Client: The target is a winged helix-turn-helix transcriptional regulator from Peribacillus faecalis.

Target sequence: MKDKDFADAASLFKALSDPTRVKIAYLLTIKEQCVCDVAEVAEVSTATASHHLRLLRDIGIASYRKRGKQAFYCIMDETIKQLLNLTIEEKVGEQR

Starting minibinder: MSPEEEFVEALEEFVRLIIRQLRSLYRRMPGMSREERRSIQDFMRRNVGGVAEELIELLREFGLVELADELEEIFERILSANS

Predicted structure:
């Protein structure tokens, strides 16, 4: 039980320790995003964006749904949103 | 590595990313307008302060005291940048 809580927390912080993945996660808190839009805004390939998005889904941070041929991701968890505010991506991203 | 050790390592990595981003922001603030600086400070007070305090307490709980002090210091520097 306590070991599982540590493992879950470790997965969360590890996922949020990559600058590219943090930027992608922040985008998912704003609105539901498709892979192509994430790739464009994060300035990475669609393969790279898809990799990060799948990782976020697999560890339980991001929700996933498929609409036709497109996959959509979002983050709705308020605790995750609060952690992402620590990264100040809204202010850092505006600088670019 | 034990789950607790993995947690502490991951927490440290995340906090070092946070500190790096906040230090970068602090270095850029003198070049911003007064309105931009105030907007950043207001955002941090309203949306970040509470979770930052919880994170600092967590760091201290797990023995990352110097990192907790670094995080606390950079927040204070940003919040007082125009005083």
């Amino acid at each position: 039980m306590k070991d599982k809580d540590f493992a879950d927390a470790a997965s969360l912080f590890k996922a949020l320790s990559d600058p590219t993945r943090v930027k992608i996660a922040y985008l998912l808190t704003i609105k539901e995003q498709c892979v192509c839009d994430v790739a464009e805004v994060a300035e990475v390939s669609t393969a790279t964006a898809s990799h990060h998005l799948r990782l976020l889904r697999d560890i339980g941070i991001a929700s996933y749904r498929k609409r036709g041929k497109q996959a959509f991701y979002c983050i709705m968890d308020e605790t995750i949103k609060q952690l992402l505010n620590l990264t100040i991506e809204e202010k850092v991203g505006e600088q670019r | 590595m034990s789950p607790e050790e993995e947690f502490v390592e991951a927490l440290e990595e995340f906090v070092r990313l946070i500190i790096r981003q906040l230090r970068s922001l602090y270095r850029r603030m003198p070049g911003m307008s007064r309105e931009e600086r105030r907007s950043i400070q207001d955002f941090m007070r309203r949306n970040v302060g509470g979770v930052a305090e919880e994170l600092i307490e967590l760091l201290r709980e797990f023995g990352l005291v110097e990192l907790a002090d670094e995080l606390e210091e950079i927040f204070e520097r940003i919040l007082s940048a125009n005083s």

Consultant: Every structure and binding outcome here comes from prediction rather than measurement.

Client: In the first trial, do the binder substitutions E6Y and F7V reduce affinity for the target?

Consultant: Yes, predicted affinity falls sharply, and no reliable pose emerges. In the binder's first helix, Glu6 only grazes the target, while Phe7 rests against target Phe6, Ala9 and Phe13. Valine may be too short for that aromatic patch, though Tyr6 could also contribute.

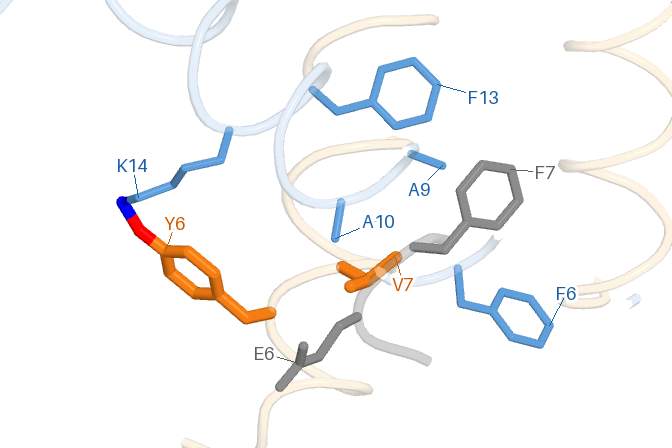
F7V and E6Y near target Phe6, Ala9 and Phe13, with old side chains gray, new ones orange and target residues blue. Here and below, any dashes link polar atoms that lie close in one sampled model; a bond that most other predictions lack is treated as absent in the text.

Client: Would I18W with N47H bind more weakly than the incumbent, still the starting design, or more strongly?

Consultant: Much more weakly, the prediction suggests, with no dependable pose. Binder Ile18, in helix 1, lies against target Leu86 and Thr87, where tryptophan may not fit. Asn47, in helix 2, hardly reaches target Asn85, but its replacement cannot be ruled out as a cause.

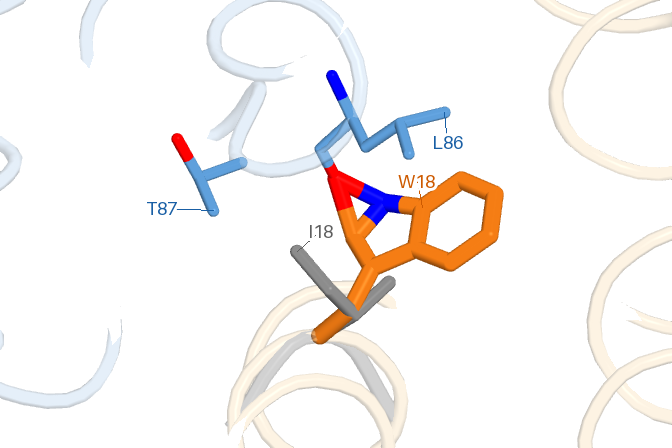
I18W beside target Leu86 and Thr87.

Client: Does the variant with F43T and L55Y lose affinity?

Consultant: Yes, a large loss is predicted, and its placement is uncertain. Binder Phe43, in helix 2, covers target Asn85 and Lys91, while Leu55, in helix 3, skims target Leu86. Threonine may leave a gap, or tyrosine may crowd the interface.

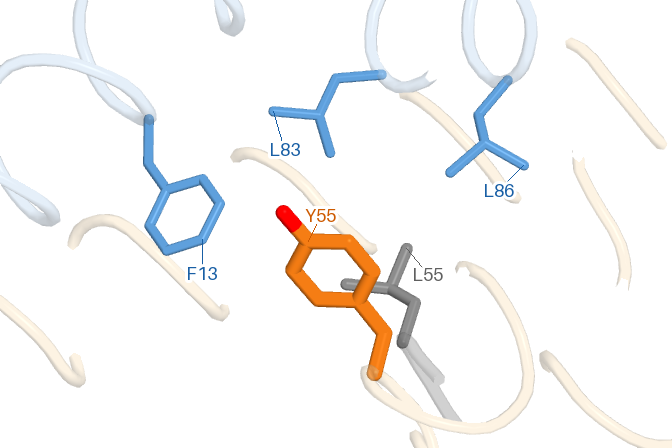
L55Y near target Phe13, Leu83 and Leu86.

Client: Do E4W and R28Q, both in helix 1, reduce affinity?

Consultant: Yes, modelled affinity decreases. Binder Trp4 meets target Phe6 just as glutamate does, and Gln28 settles against target Gln95, which arginine only brushes. Binder Glu6 even gains a salt bridge to target Lys14, so the contacts do not explain the decline.

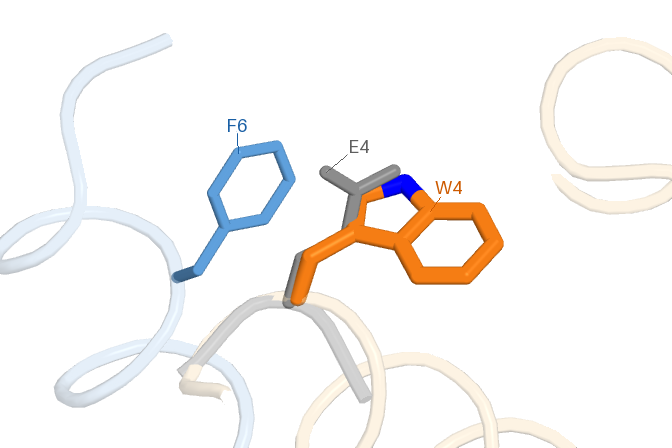
E4W beside target Phe6.

Client: Would A10G with Q21R bind more weakly or more strongly?

Consultant: Far more weakly, by prediction, without a trustworthy pose. In helix 1, binder Ala10 nestles against target Ala10, Phe13 and Lys14, while Gln21 touches target Thr87 and hydrogen-bonds to Glu89. Glycine removes a methyl group and tends to loosen helices, a plausible cause that this pair cannot isolate.

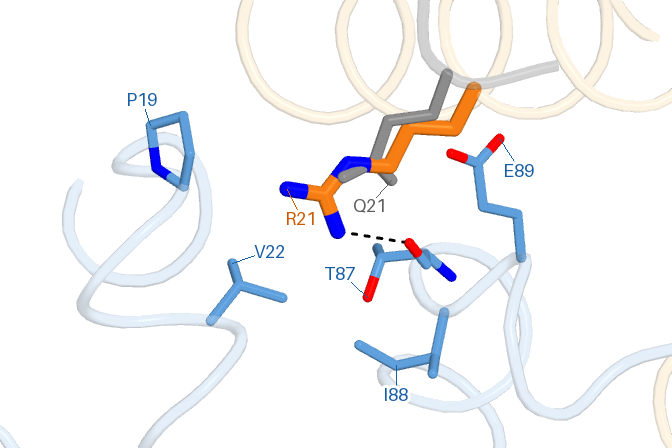
Q21R near target Thr87, Ile88 and Glu89.

Client: Does the variant with L11Y and F43Y lose affinity?

Consultant: Yes, it is predicted to lose a great deal, and no convincing pose forms. Binder Leu11, in helix 1, leans on target Phe13, and Phe43 on target Asn85 and Lys91. Either tyrosine could force extra bulk and a polar hydroxyl into close packing.

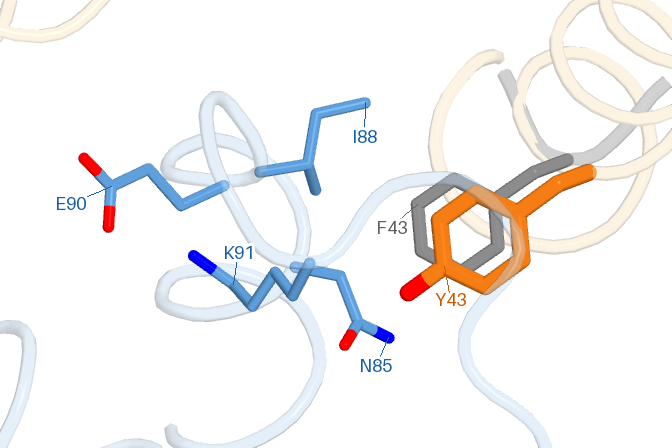
F43Y near target Asn85, Ile88 and Lys91.

Client: Do L17F and V48A reduce affinity?

Consultant: No, predicted affinity increases, and this becomes the incumbent. In helix 1, binder Leu17 touches only target Ser17, whereas phenylalanine also reaches Pro19, Val22 and Thr87. Its broad ring plausibly fills that largely nonpolar surface better. Binder Ala48, in a loop, keeps valine's contact with target Leu86 but lets go of Asn85. Binder Phe14 also shifts from target Leu86 to Leu83 and loses a backbone hydrogen bond with Ser17, so the credit cannot yet be divided.

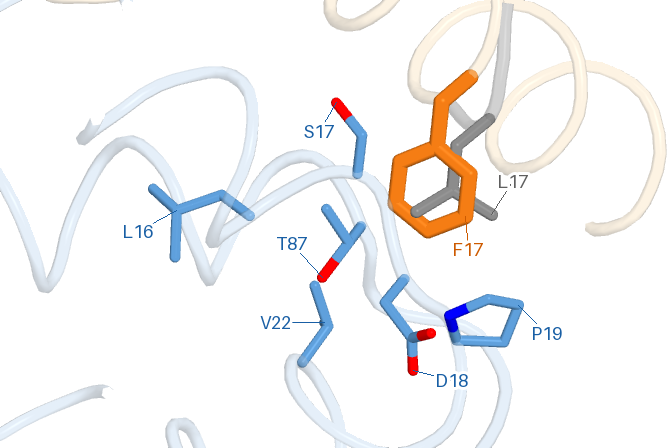
L17F among target Ser17, Pro19, Val22 and Thr87.

Client: Would I18L with L22S bind more weakly than the new incumbent, or more strongly?

Consultant: Probably neither; the predictions are roughly equal, and the incumbent stays. Binder Leu18 keeps target Leu86 and adds Thr87, but binder Phe17 and Gln21 lose Thr87, so the changes may cancel. Ser22, in helix 1, gives up only a faint touch on target Leu86.

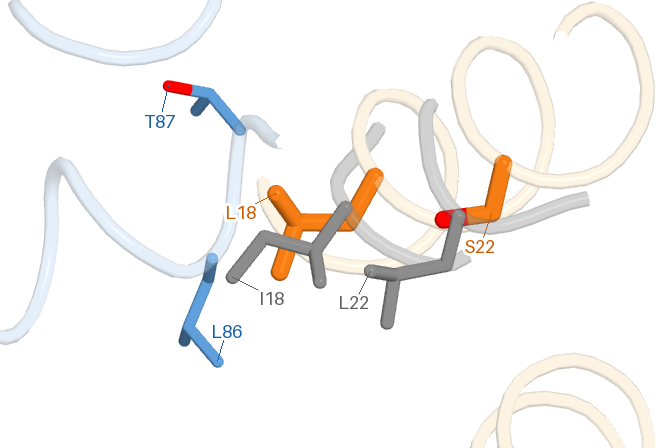
I18L and L22S near target Leu86 and Thr87.

Client: Does the variant with F17L and P30G lose affinity?

Consultant: Yes, computed affinity drops. Binder Leu17 retains target Ser17 but abandons Pro19, Val22 and Thr87. Binder position 30 has no lasting target contact with either residue, which points toward the missing ring, although glycine could affect the fold.

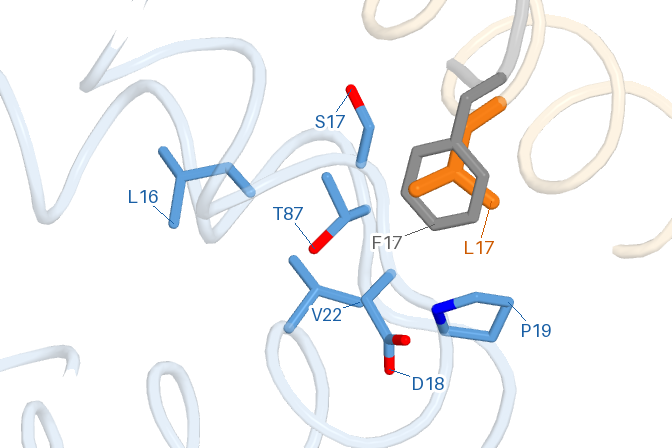
F17L among target Ser17, Pro19, Val22 and Thr87.

Client: Do E4N and F14I reduce affinity?

Consultant: Yes, predicted affinity plunges, leaving no credible pose. Binder Phe14, midway along helix 1, sits against target Phe13, Leu16 and Leu83, a hydrophobic cluster that the shorter, branched isoleucine may fill poorly. Replacing binder Glu4, which touches target Phe6, could matter too.

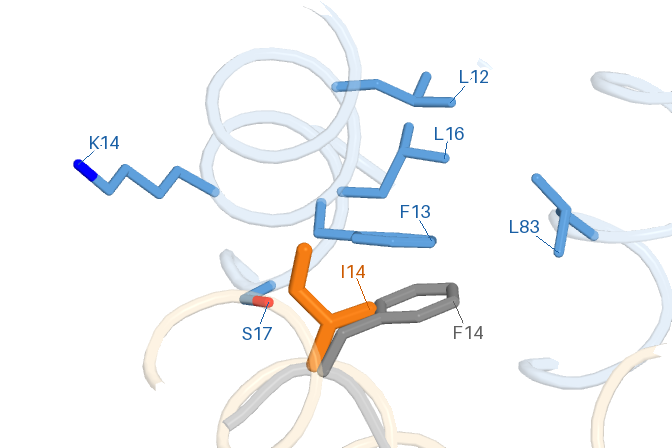
F14I, laid onto the earlier design's pose, near target Phe13, Leu16 and Leu83.

Client: Would F17L with F62Y bind more weakly or more strongly?

Consultant: More weakly, most likely, going by the prediction. Binder Leu17 holds target Ser17 and Val22 but misses Pro19 and Thr87. Tyr62, in helix 3, preserves phenylalanine's contact with target Phe6, again suggesting that position 17 is responsible.

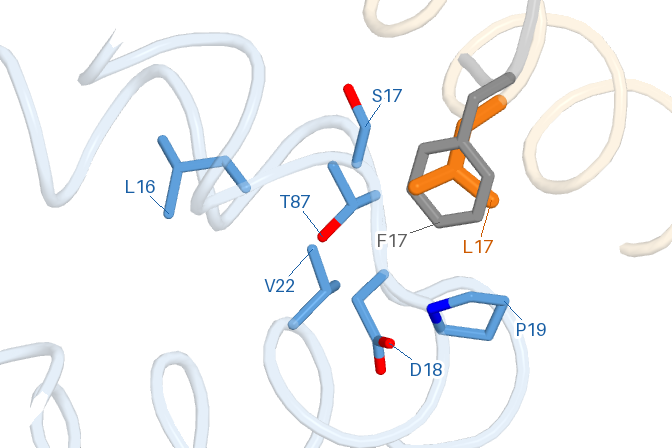
F17L near target Pro19, Val22 and Thr87.

Client: Does the variant with I18K and S39E lose affinity?

Consultant: Yes, the predicted loss is large. Binder Lys18 trades packing against target Leu86 for contact and a hydrogen bond with Thr87, while binder Phe17 loses target Val22 and Thr87. Position 39, in helix 2, makes no stable contact either way. A charge beside this hydrophobic patch probably costs more than the hydrogen bond returns.

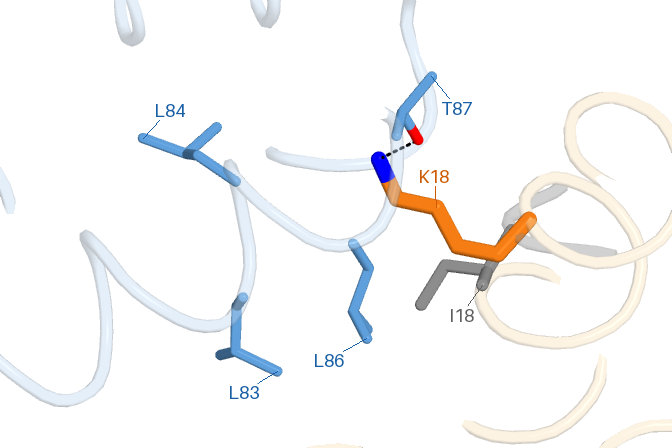
I18K near target Leu83, Leu86 and Thr87.

Client: Do F17Y and F43S reduce affinity?

Consultant: Yes, modelled affinity decreases steeply. Binder Tyr17 keeps only target Thr87, perhaps because its hydroxyl suits the surface around Pro19 and Val22 poorly. Ser43 loses the hold that phenylalanine has on target Asn85 and Ile88. Either loss could drive the result.

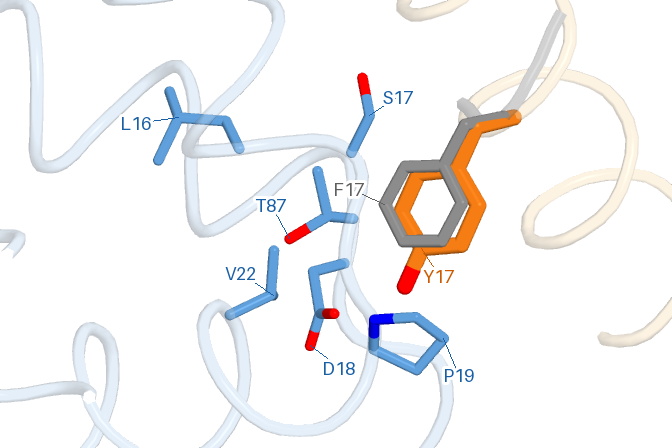
F17Y among target Ser17, Pro19, Val22 and Thr87.

Client: Would F17L with L25N bind more weakly or more strongly?

Consultant: More weakly, according to the prediction. Binder Leu17 again misses target Pro19 and Thr87. In helix 1, Asn25 swaps a glancing touch on target Glu89 for a hydrogen bond to the Ile88 backbone, while binder Ser24 loses its bond to Glu89. Leucine's return fares worse with every partner substitution, which strengthens the case for Phe17.

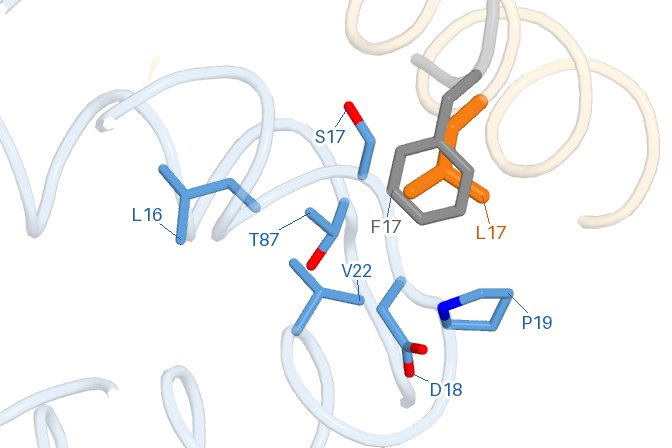
F17L beside target Leu16, Ser17, Pro19 and Thr87.

Client: Does the variant with I18A and Q21R lose affinity?

Consultant: No, it gains predicted affinity and becomes the incumbent. Binder Ala18 still touches target Leu86. Where Gln21 simply rests on target Thr87, arginine adds a hydrogen bond to its backbone and a salt bridge to Glu89. Binder Phe17 also reaches target Leu16, Leu22 meets Leu86, and Glu36 meets Lys91, though Ser24 loses its bond to Glu89. Alanine may allow a closer fit while arginine supplies complementary charge. Q21R fares badly alongside A10G in the starting design, so its value may depend on context.

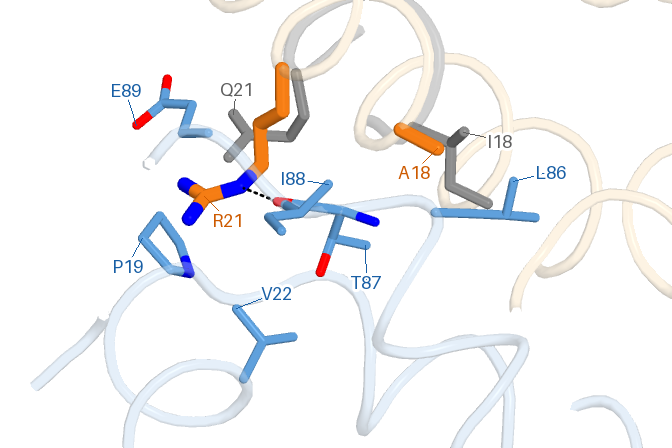
Q21R and I18A near target Leu86, Thr87 and Glu89.

Client: Do E36M and L55K reduce affinity?

Consultant: Yes, predicted affinity falls a long way. In helix 2, binder Met36 forfeits glutamate's salt bridge with target Lys91. Lys55 only skirts target Phe13 and Leu83, where leucine now packs, and binder Leu22 and Ala48 lose target Leu86. Both the broken ion pair and a charge near hydrophobic residues are plausible causes.

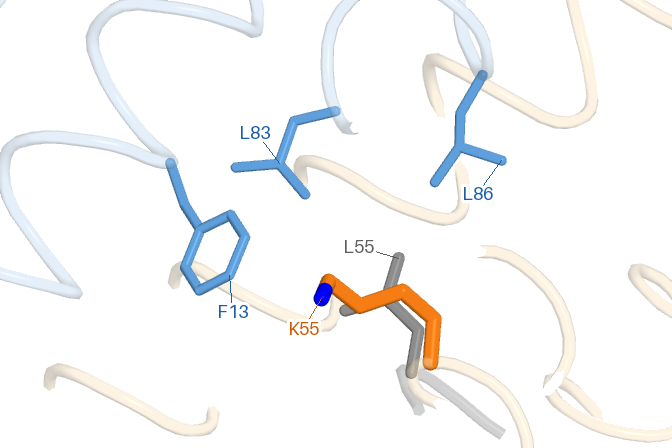
L55K near target Phe13, Leu83 and Leu86.

Client: Which design comes out best overall?

Consultant: The one carrying L17F, I18A, Q21R and V48A. It is predicted to bind far better than the start, with a confidently modelled interface.

Final sequence: MSPEEEFVEALEEFVRFAIRRLRSLYRRMPGMSREERRSIQDFMRRNAGGVAEELIELLREFGLVELADELEEIFERILSANS

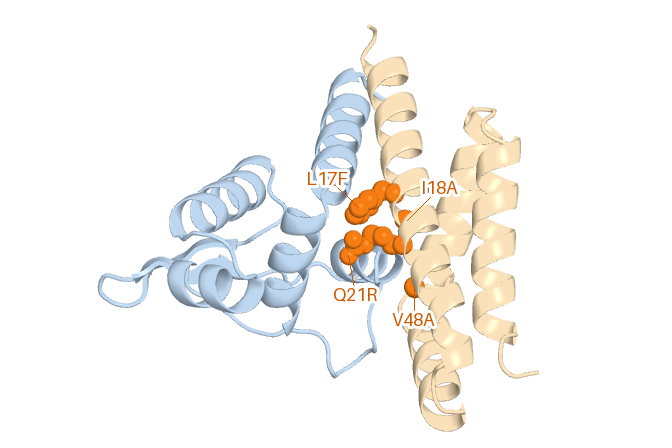
The final complex, with the target pale blue, the binder pale orange and side chains that differ from the start as orange spheres.

Client: What does this target want from a binder?

Consultant: The predictions favor a mostly hydrophobic face with charged partners at its edge. Binder Phe7 and Phe14, with Leu11 and Leu55, cover the target surface formed by Phe6, Phe13, Leu16 and Leu83, with little Ala10 close alongside. Phenylalanine at binder position 17, spanning target Ser17, Pro19, Val22 and Thr87, is the best-supported choice. Around target Asn85 and Leu86, the predictions favor binder Phe43 and modest nonpolar side chains at 18 and 48. At the edge, binder Arg21 pairs with target Glu89, and binder Glu36 with target Lys91.

They disfavor replacing those phenylalanines, glycine at binder position 10, tyrosine at 11 or 55, tryptophan at 18, and lysine at 18 or 55. Every trial pairs its substitutions, so these individual preferences remain inferences.